The starting design was a nanobody set against a largely helical face of a HEPN domain-containing protein from Pseudomonadota. Its structures and binding outcomes, like those of every variant, came from computation rather than measurement. Numbering runs sequentially along each chain, not by an antibody scheme.

Target: MIDKYSKYRELISRIDSAIEDGFYLEATWIAYAILEDRLVSALKESGGGPSIRMLGPKIGKIKSRQTSSLKMRQAFFGDMIQRLSDWAKKRNALMHALADERLDVPAIDAESESVALEGRELAREFSAACKRFKKLNAK

Starting nanobody: QVQLVESGGGLVQPRGSLRLSCAASGFTDDIYFISWYRQAPGKEREMVSTILLRSGRTNYSDSVKGRFTISRDNAKNTVYLHMNSLKPEDTAVYYCNAEFFFDSPWGQGTQVTVSS

Here is the predicted structure of the unmutated complex.
């Protein structure tokens, strides 16, 4: 009944519901949490290492491991890692813009929706890529 | 559970072409990637090509890039691998597999044999 994959399926479903209801910041937060957890999983599967708390440094570590691992490059292929890096910057910029007193509400709404939609797709893709990486490592 | 069935393999001459099919049954909205893998006798299974179902983005291993094309027929829940300029090194059993947040079992595969 309760397994770790059921928890990820529920979180993805909550992203979908939040986006449908216009709760873009909430959707983005859940996507960020999934992505952080999935990068922890990828680091553990690719040689372990010290705990890294922030998403940005985790992305950097994954890039480093891709230089010496064909399986890492196949699992996280093409521009996936760069897209995640760009998204993390957009999310951080959105958080700063929300605190800015020169807030342009229509522009923030459009940007928050864009960040949420991209975050959802990245969370889906990276969850699947972690499963692919496990398949590539399996004997 | 999603089941993926491979077909379209066969015997072909070098520089020939084949189209493999990966037909889905029990398909769900959970599937994000469909990938083709291959395994030759005595060798490890290797990734050949991947398609992201929602965006249509594709990836190819270096050994097949420029010769193979992965595509999807949205109407039929089918993914194709178009193989051109085939080489003896492409001889293997080809598998398609779904990639999502739970494990998907391997199917029987379809044999591709390239020989003169």
């Amino acid at each position: 009944m309760i397994d770790k994959y059921s928890k990820y399926r529920e979180l993805i479903s909550r992203i979908d519901s939040a986006i449908e209801d216009g709760f873009y910041l909430e959707a983005t937060w859940i996507a960020y949490a999934i992505l952080e957890d999935r990068l922890v999983s990828a680091l553990k599967e690719s040689g372990g290492g010290p705990s890294i708390r922030m998403l940005g440094p985790k992305i950097g570590k994954i890039k480093s491991r891709q230089t010496s691992s064909l399986k890492m490059r196949q699992a996280f292929f093409g521009d996936m890692i760069q897209r995640l890096s760009d998204w993390a910057k957009k999310r951080n910029a959105l958080m700063h813009a929300l605190a800015d007193e020169r807030l342009d509400v229509p522009a923030i709404d459009a940007e928050s929706e864009s960040v949420a939609l991209e975050g959802r797709e990245l969370a889906r893709e990276f969850s699947a890529a972690c499963k692919r990486f496990k398949k590539l490592n399996a004997k | 559970q999603v089941q993926l069935v491979e077909s379209g393999g066969g015997l072909v001459q070098p520089r020939g072409s084949l189209r493999l099919s990966c037909a889905a049954s029990g398909f769900t909205d959970d599937i994000y990637f469909i990938s083709w893998y291959r395994q030759a006798p005595g060798k490890e299974r290797e990734m050949v090509s991947t398609i992201l179902l929602r965006s249509g983005r594709t990836n190819y291993s270096d050994s097949v890039k420029g010769r193979f094309t992965i595509s999807r027929d949205n109407a039929k829940n089918t993914v194709y691998l178009h193989m051109n300029s085939l080489k003896p090194e492409d001889t293997a059993v080809y598998y398609c597999n779904a990639e999502f947040f739970f494990d998907s079992p391997w199917g029987q595969g379809t044999q591709v044999t390239v020989s003169s």

The nanobody's CDR1 reached target Arg9 and the helix bearing Arg124 and Ala128. CDR2 covered target Phe77 and paired with Glu121 and Asp79, while CDR3 met target Lys131, Arg132 and Lys135. Each variant was made from, and compared with, the best design so far, called the reference.

## Variant 1: all three loops

The substitutions were p.Asp30Glu, p.Thr58Val and p.Phe101Leu. Asp30 had formed a salt bridge with target Arg9, Phe101 had rested against that arginine, and Thr58 had grazed target Phe77. The complex was predicted to bind about as tightly as the reference, which stayed. Glu30 kept the bridge and Leu101 met target Tyr8 and Arg9, so similar chemistry apparently served similarly.

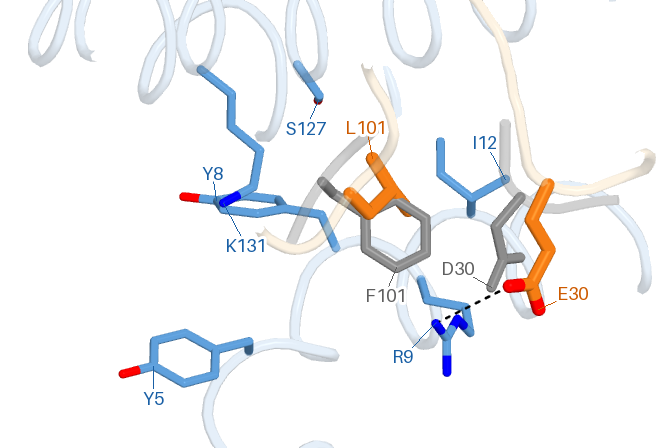
Positions of p.Phe101Leu and p.Asp30Glu near target Tyr8 and Arg9, with old side chains gray, new ones orange and target residues blue. Here and below, any dashes link polar atoms that lie close in one sampled model; only those that persist from model to model count as bonds in the text.

## Variant 2: positions 33, 100 and 104

This variant combined p.Phe33Ala, p.Phe100Glu and p.Ser104Asp. Phe33 had lain against target Phe77, Glu125 and Ala128, Phe100 had skimmed target Ser127, Ala128 and Lys131, and Ser104 had lacked a stable partner. The modelled interaction benefited, and this became the reference. Glu100 paired with target Arg9 and bonded through the backbone to Lys131, while Asp104 bridged target Lys131 and Lys135. Charge complementarity plausibly outweighed the packing lost with Ala33.

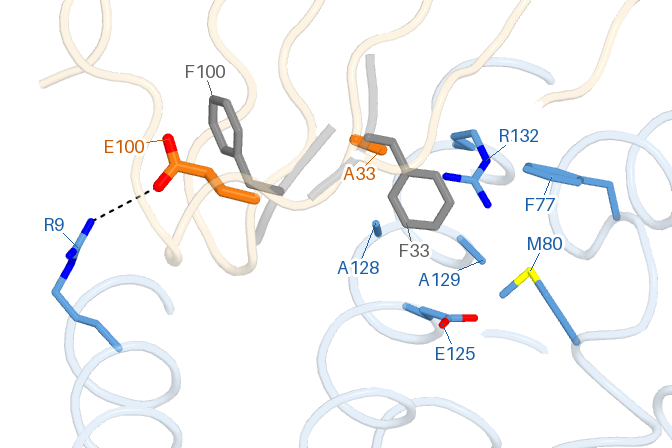
Positions of p.Phe33Ala and p.Phe100Glu among target Arg9, Phe77, Glu125 and Ala128.

## Variant 3: positions 54 and 101

Next came p.Arg54Gln and p.Phe101Tyr. Arg54 had paired with target Glu121, close to the like-charged Arg124. Phe101 had contacted target Tyr8, Ile12 and Ser127, with a backbone hydrogen bond to Lys131. The predicted result was a loss of binding, so neither was kept. Gln54 only brushed target Glu121, and Tyr101 traded the backbone bond for a hydrogen bond to target Arg124. Either change may have been costly.

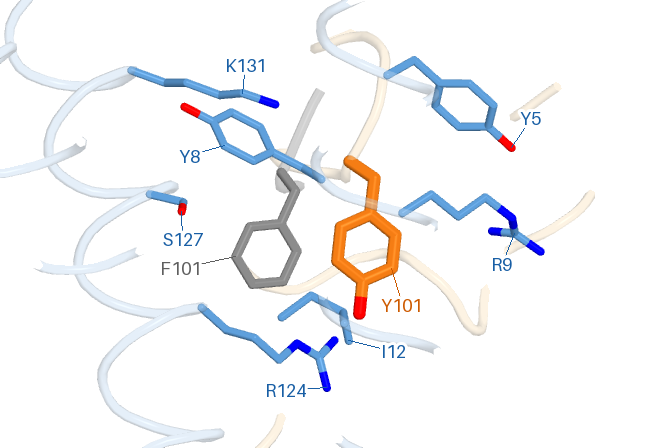
Position of p.Phe101Tyr near target Tyr8, Ile12, Arg124 and Lys131.

## Variant 4: CDR2 and CDR3

Here p.Thr50Tyr and p.Arg57Trp accompanied p.Glu99Ala and p.Asp103Leu. Thr50 had touched target Phe77 and Arg132, and Arg57 had paired with target Asp79 beside Arg83. Glu99 had bridged target Arg132 and Lys135, while Asp103 had grazed Lys131. The complex was computed to bind far less tightly than the reference and was discarded. No reliable pose emerged, though added bulk and lost charge pairs were plausible causes.

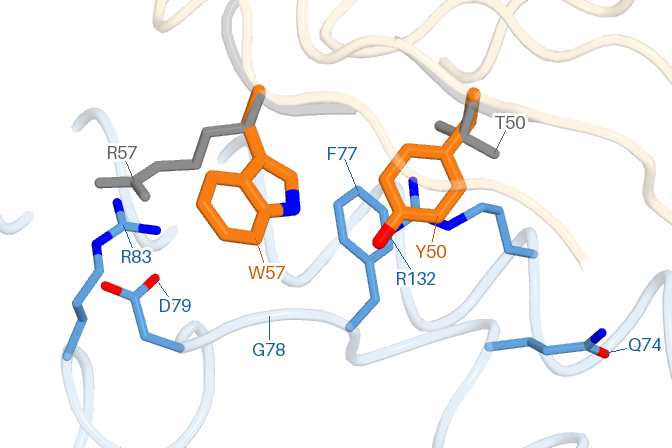
Positions of p.Arg57Trp and p.Thr50Tyr near target Phe77, Asp79, Arg83 and Arg132.

## Variant 5: positions 29, 57, 101 and 102

This set comprised p.Asp29Trp, p.Arg57Trp, p.Phe101Gln and p.Phe102Glu. Asp29 had no lasting contact, and Arg57 had bridged target Asp79. The phenylalanines had together covered target Tyr5, Tyr8, Arg9 and Ile12. The predicted interaction suffered severely, and the reference stood. The binder could not be placed with confidence, leaving the cause unresolved.

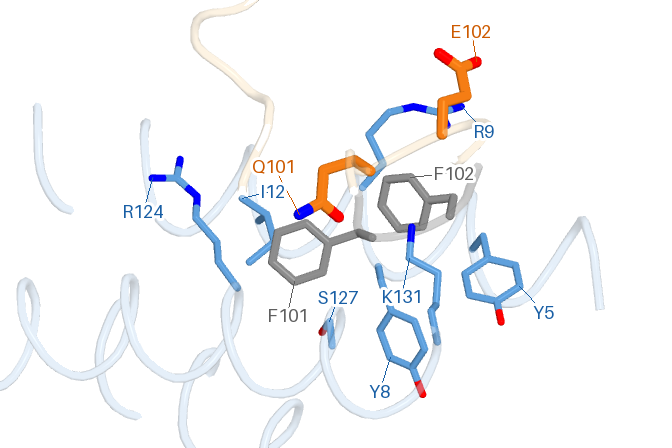
Positions of p.Phe101Gln and p.Phe102Glu beside target Tyr5, Tyr8, Arg9 and Ile12.

## Variant 6: CDR2 and position 104

The substitutions were p.Thr50Asp, p.Leu52Phe, p.Thr58Val and p.Asp104Gln. The three CDR2 residues had bordered target Phe77, and Asp104 had bridged target Lys131 and Lys135. The expected result was essentially no change in binding, and none was retained. The pose shifted and Gln104 lost both bridges. New packing, including Phe52 on target Glu125 and binder Met47 on target Phe77 and Arg132, may have compensated.

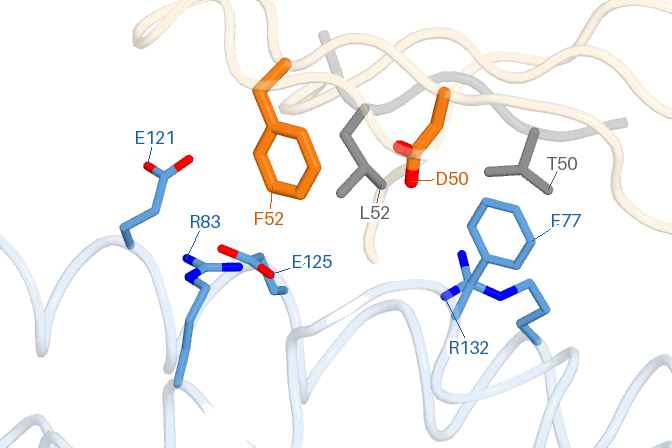
Positions of p.Leu52Phe and p.Thr50Asp near target Phe77, Glu125 and Arg132.

## Variant 7: positions 32 and 35

In CDR1, p.Tyr32Pro was paired with p.Ser35Phe. Tyr32 had leaned on target Arg124, and Ser35 had just reached target Arg132. The complex was predicted to bind much less tightly than the reference and was dropped. No dependable pose was found. Proline may have distorted the loop, or phenylalanine crowded the interface.

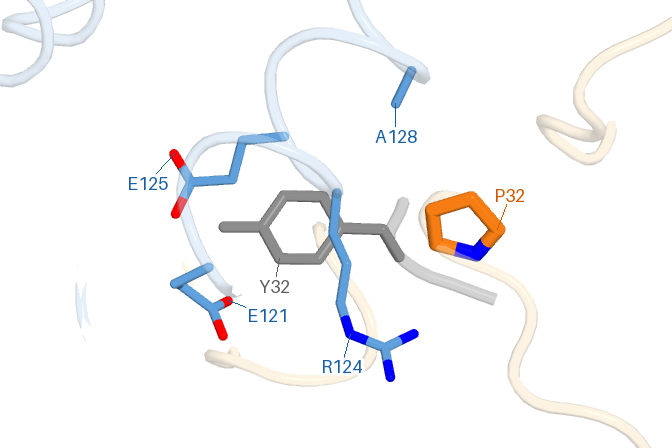
Position of p.Tyr32Pro near target Glu121, Arg124, Glu125 and Ala128.

## Variant 8: position 29

A lone substitution, p.Asp29Lys, reversed the charge of a residue with no regular target partner. The computed interaction was essentially unaffected, and the reference remained. Lys29 found no partner either, suggesting that charge mattered little here.

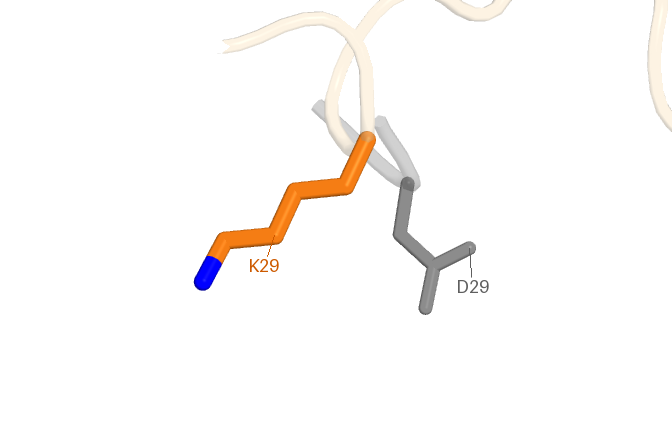
Position of p.Asp29Lys, with no target residue near enough to be drawn.

## Variant 9: positions 31 and 102

This variant carried p.Ile31Ser and p.Phe102Gly. Ile31 had made no persistent contact, whereas Phe102 had lain against target Tyr5, Tyr8 and Arg9 and bonded through the backbone to Lys131. The predicted result was an improvement in binding, giving a new reference. Gly102 kept that bond, binder Ala98 gained one to target Lys135, and binder Glu44 regained a starting bridge to target Lys71. Although target Lys135 lost its bridges to binder Glu99 and Asp104, the smaller residues perhaps let the loops settle better.

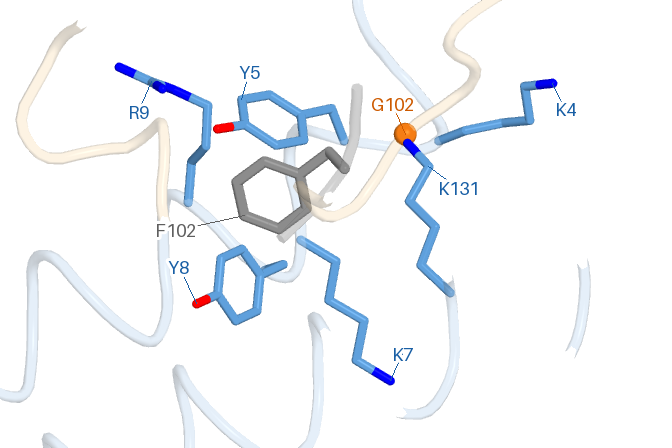
Position of p.Phe102Gly near target Tyr5, Tyr8, Arg9 and Lys131.

## Variant 10: positions 35 and 98

Here p.Ser35Phe was joined by p.Ala98Arg. Ser35 had grazed target Arg132, and Ala98 had made the backbone bond to target Lys135. The modelled complex bound far less tightly than the reference and was set aside. Phe35 lay against target Arg132, but Arg98 lost the bond and CDR2 lost some packing. Bulk and positive charge probably suited this basic patch poorly.

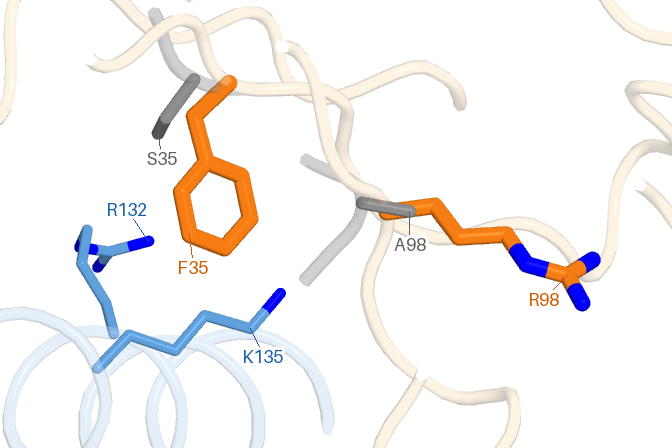
Positions of p.Ser35Phe and p.Ala98Arg beside target Arg132 and Lys135.

## Variant 11: positions 30, 52, 101 and 102

The substitutions were p.Asp30Asn, p.Leu52Phe, p.Phe101Tyr and p.Gly102Phe. Asp30 had bridged target Arg9, and Leu52 had touched target Phe77. Phe101 had met target Tyr5 and Tyr8, and Gly102 had bonded to target Lys131. The predicted interaction suffered greatly, so the reference held. Asn30 lost its partner, Phe52 added target Glu125, and both CDR3 rings settled against target Arg9. Losing the backbone bond at 102 may have contributed.

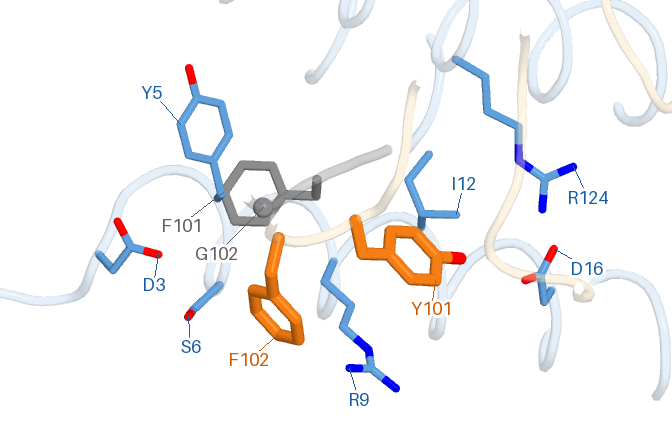
Positions of p.Phe101Tyr and p.Gly102Phe near target Tyr5, Arg9 and Ile12.

## Variant 12: positions 29, 52, 100 and 101

This variant combined p.Asp29Leu, p.Leu52Gly, p.Glu100Asp and p.Phe101Tyr. Asp29 had brushed target Arg124, Leu52 had met target Phe77, Glu100 had bonded through the backbone to target Lys131, and Phe101 had touched target Tyr5 and Tyr8. The computed result was no appreciable change in binding, and nothing was carried forward. Leu29 and Gly52 lacked partners, but Tyr101 took over the backbone bond from position 100, and binder Leu53 reached target Arg124 and Glu125. Gains seemingly balanced losses.

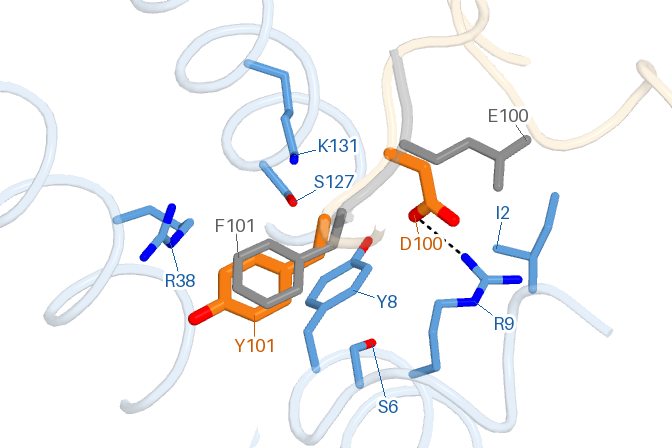
Positions of p.Phe101Tyr and p.Glu100Asp near target Tyr8, Arg9, Ser127 and Lys131.

## Variant 13: position 35

The single substitution p.Ser35Glu replaced a serine at the fringe of target Arg132. The complex was predicted to bind more tightly than the reference and succeeded it. Glu35 formed salt bridges with both target Arg132 and Lys135. Its carboxylate apparently complemented the basic pair, which the ring present in both Phe35 variants could not do.

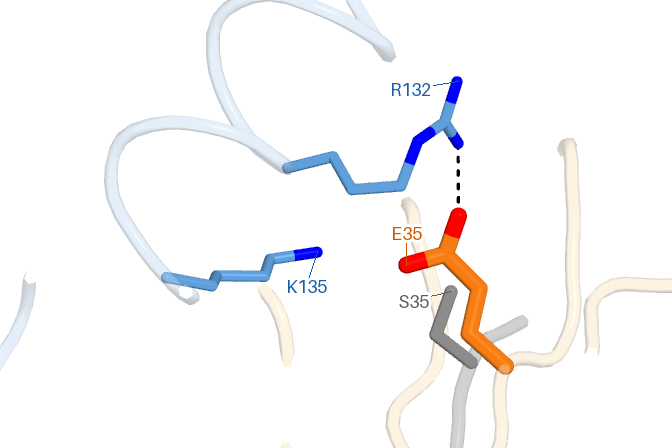
Position of p.Ser35Glu beside target Arg132 and Lys135.

## Variant 14: CDR1 and CDR2

Next were p.Asp30Ser, p.Tyr32Phe, p.Leu52Asn and p.Arg54Ser. Asp30 had bridged target Arg9 and bonded through the backbone to Arg124, while Tyr32 had covered target Arg124, Glu125 and Ala128. Leu52 and Arg54 by then lacked stable contacts. The modelled interaction benefited, and all four entered the reference. Ser30 kept only the backbone bond, Phe32 extended to target Glu121, and Asn52 and Ser54 both hydrogen-bonded to that glutamate. Engaging it jointly probably helped.

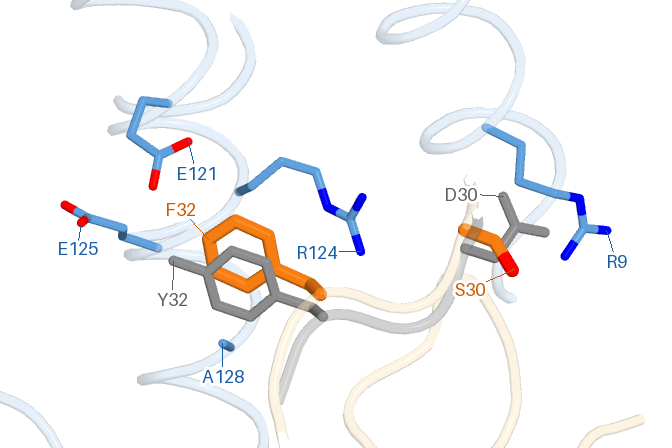
Positions of p.Tyr32Phe and p.Asp30Ser near target Arg9, Glu121, Arg124 and Glu125.

## Variant 15: positions 55 and 57

In CDR2, p.Ser55Asn accompanied p.Arg57Tyr. Ser55 had skimmed target Glu121, and Arg57 had bridged target Glu125 while lying against Arg83. The predicted result was a large loss of binding, and both were rejected. Asn55 hydrogen-bonded to target Glu121, but Tyr57 found no partner and CDR1 contacts thinned. As with both Trp57 variants, losing the arginine's charge pair was a plausible cause.

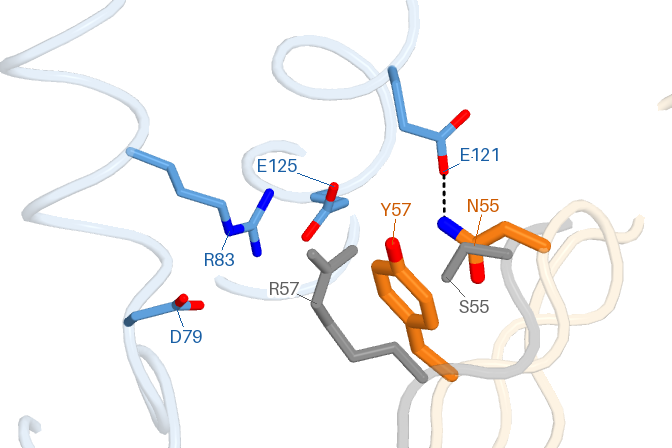
Positions of p.Arg57Tyr and p.Ser55Asn near target Asp79, Arg83, Glu121 and Glu125.

## Variant 16: position 54

Alone, p.Ser54Asp replaced a serine that had hydrogen-bonded to target Glu121. The complex was computed to bind far less tightly than the reference, which was kept. Asp54 bridged target Arg120 and Arg124, yet the backbone bonds of binder Ser30 and Phe101 disappeared, as did Phe32's contact with target Glu121. A carboxylate was probably repelled by that glutamate and drawn toward the arginines, unsettling neighbouring contacts.

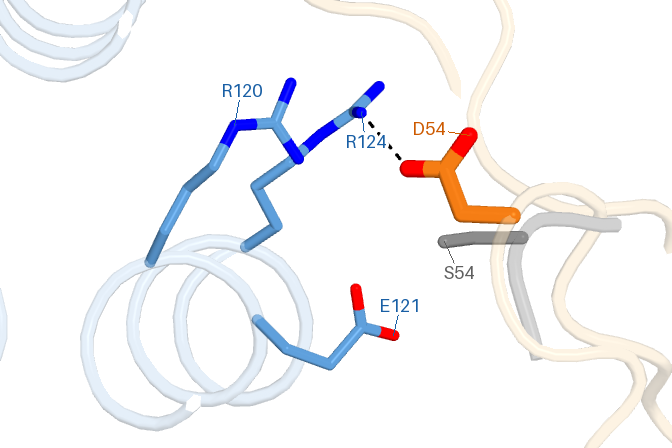
Position of p.Ser54Asp among target Arg120, Glu121 and Arg124.

## Variant 17: position 35 and CDR3

This set comprised p.Glu35Asp, p.Glu99Ser, p.Phe101Tyr and p.Gly102Phe. Glu35 had bridged target Arg132 and Lys135, and Glu99 target Lys131 and Lys135. Phe101 had contacted target Tyr8, Arg9, Ile12 and Arg124, and both it and Gly102 had bonded through the backbone to target Lys131. The predicted interaction suffered heavily, and the set was not adopted. The shorter Asp35 reached only target Arg132, Ser99 formed no bridges, and both rings moved onto target Tyr5. Weaker charge pairing likely contributed.

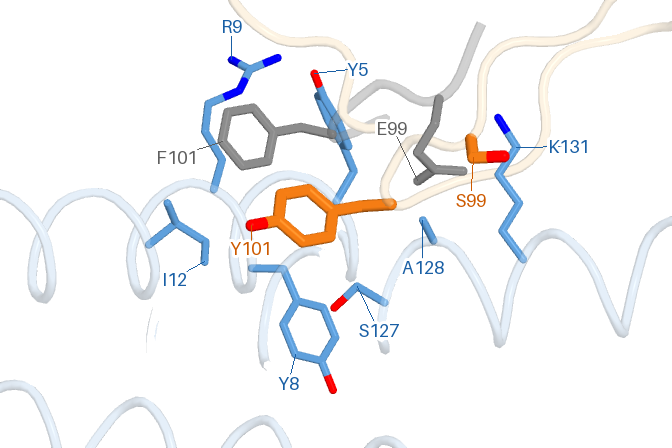
Positions of p.Phe101Tyr and p.Glu99Ser near target Tyr5, Tyr8, Ala128 and Lys131.

## What the predictions favored

The best design was variant 14, which also carried the substitutions of variants 2, 9 and 13. It had a confidently modelled interface and was predicted to bind far better than the start.

Final nanobody: QVQLVESGGGLVQPRGSLRLSCAASGFTDSSFAIEWYRQAPGKEREMVSTINLSSGRTNYSDSVKGRFTISRDNAKNTVYLHMNSLKPEDTAVYYCNAEEFGDDPWGQGTQVTVSS

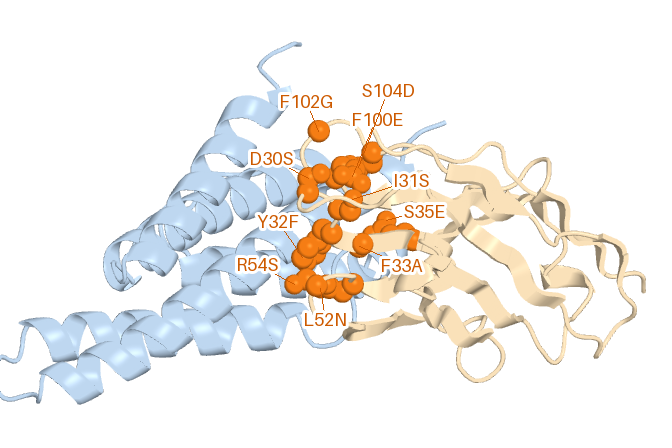
The final complex, with the target pale blue, the binder pale orange and side chains that differ from the start as orange spheres.

The predictions favored acidic side chains at binder positions 35, 99 and 104, facing target Lys131, Arg132 and Lys135, with Glu35 the one gain shown in isolation. They also favored backbone bonds from positions 100 to 102 to target Lys131, with glycine at 102 and Phe101 against target Tyr8, Arg9 and Ile12. Phe32 supplied packing along the Arg124 helix of the target, and binder Thr50 and Asn59 covered target Phe77. Target Glu121 suited neutral hydrogen-bond donors at 52 and 54, and target Glu125 an arginine at 57.

The clearest thing to avoid was aspartate at 54, despite its new salt bridges. Aromatic residues at 35 or 57, and a return to phenylalanine at 102, also accompanied large predicted losses, though always alongside other substitutions.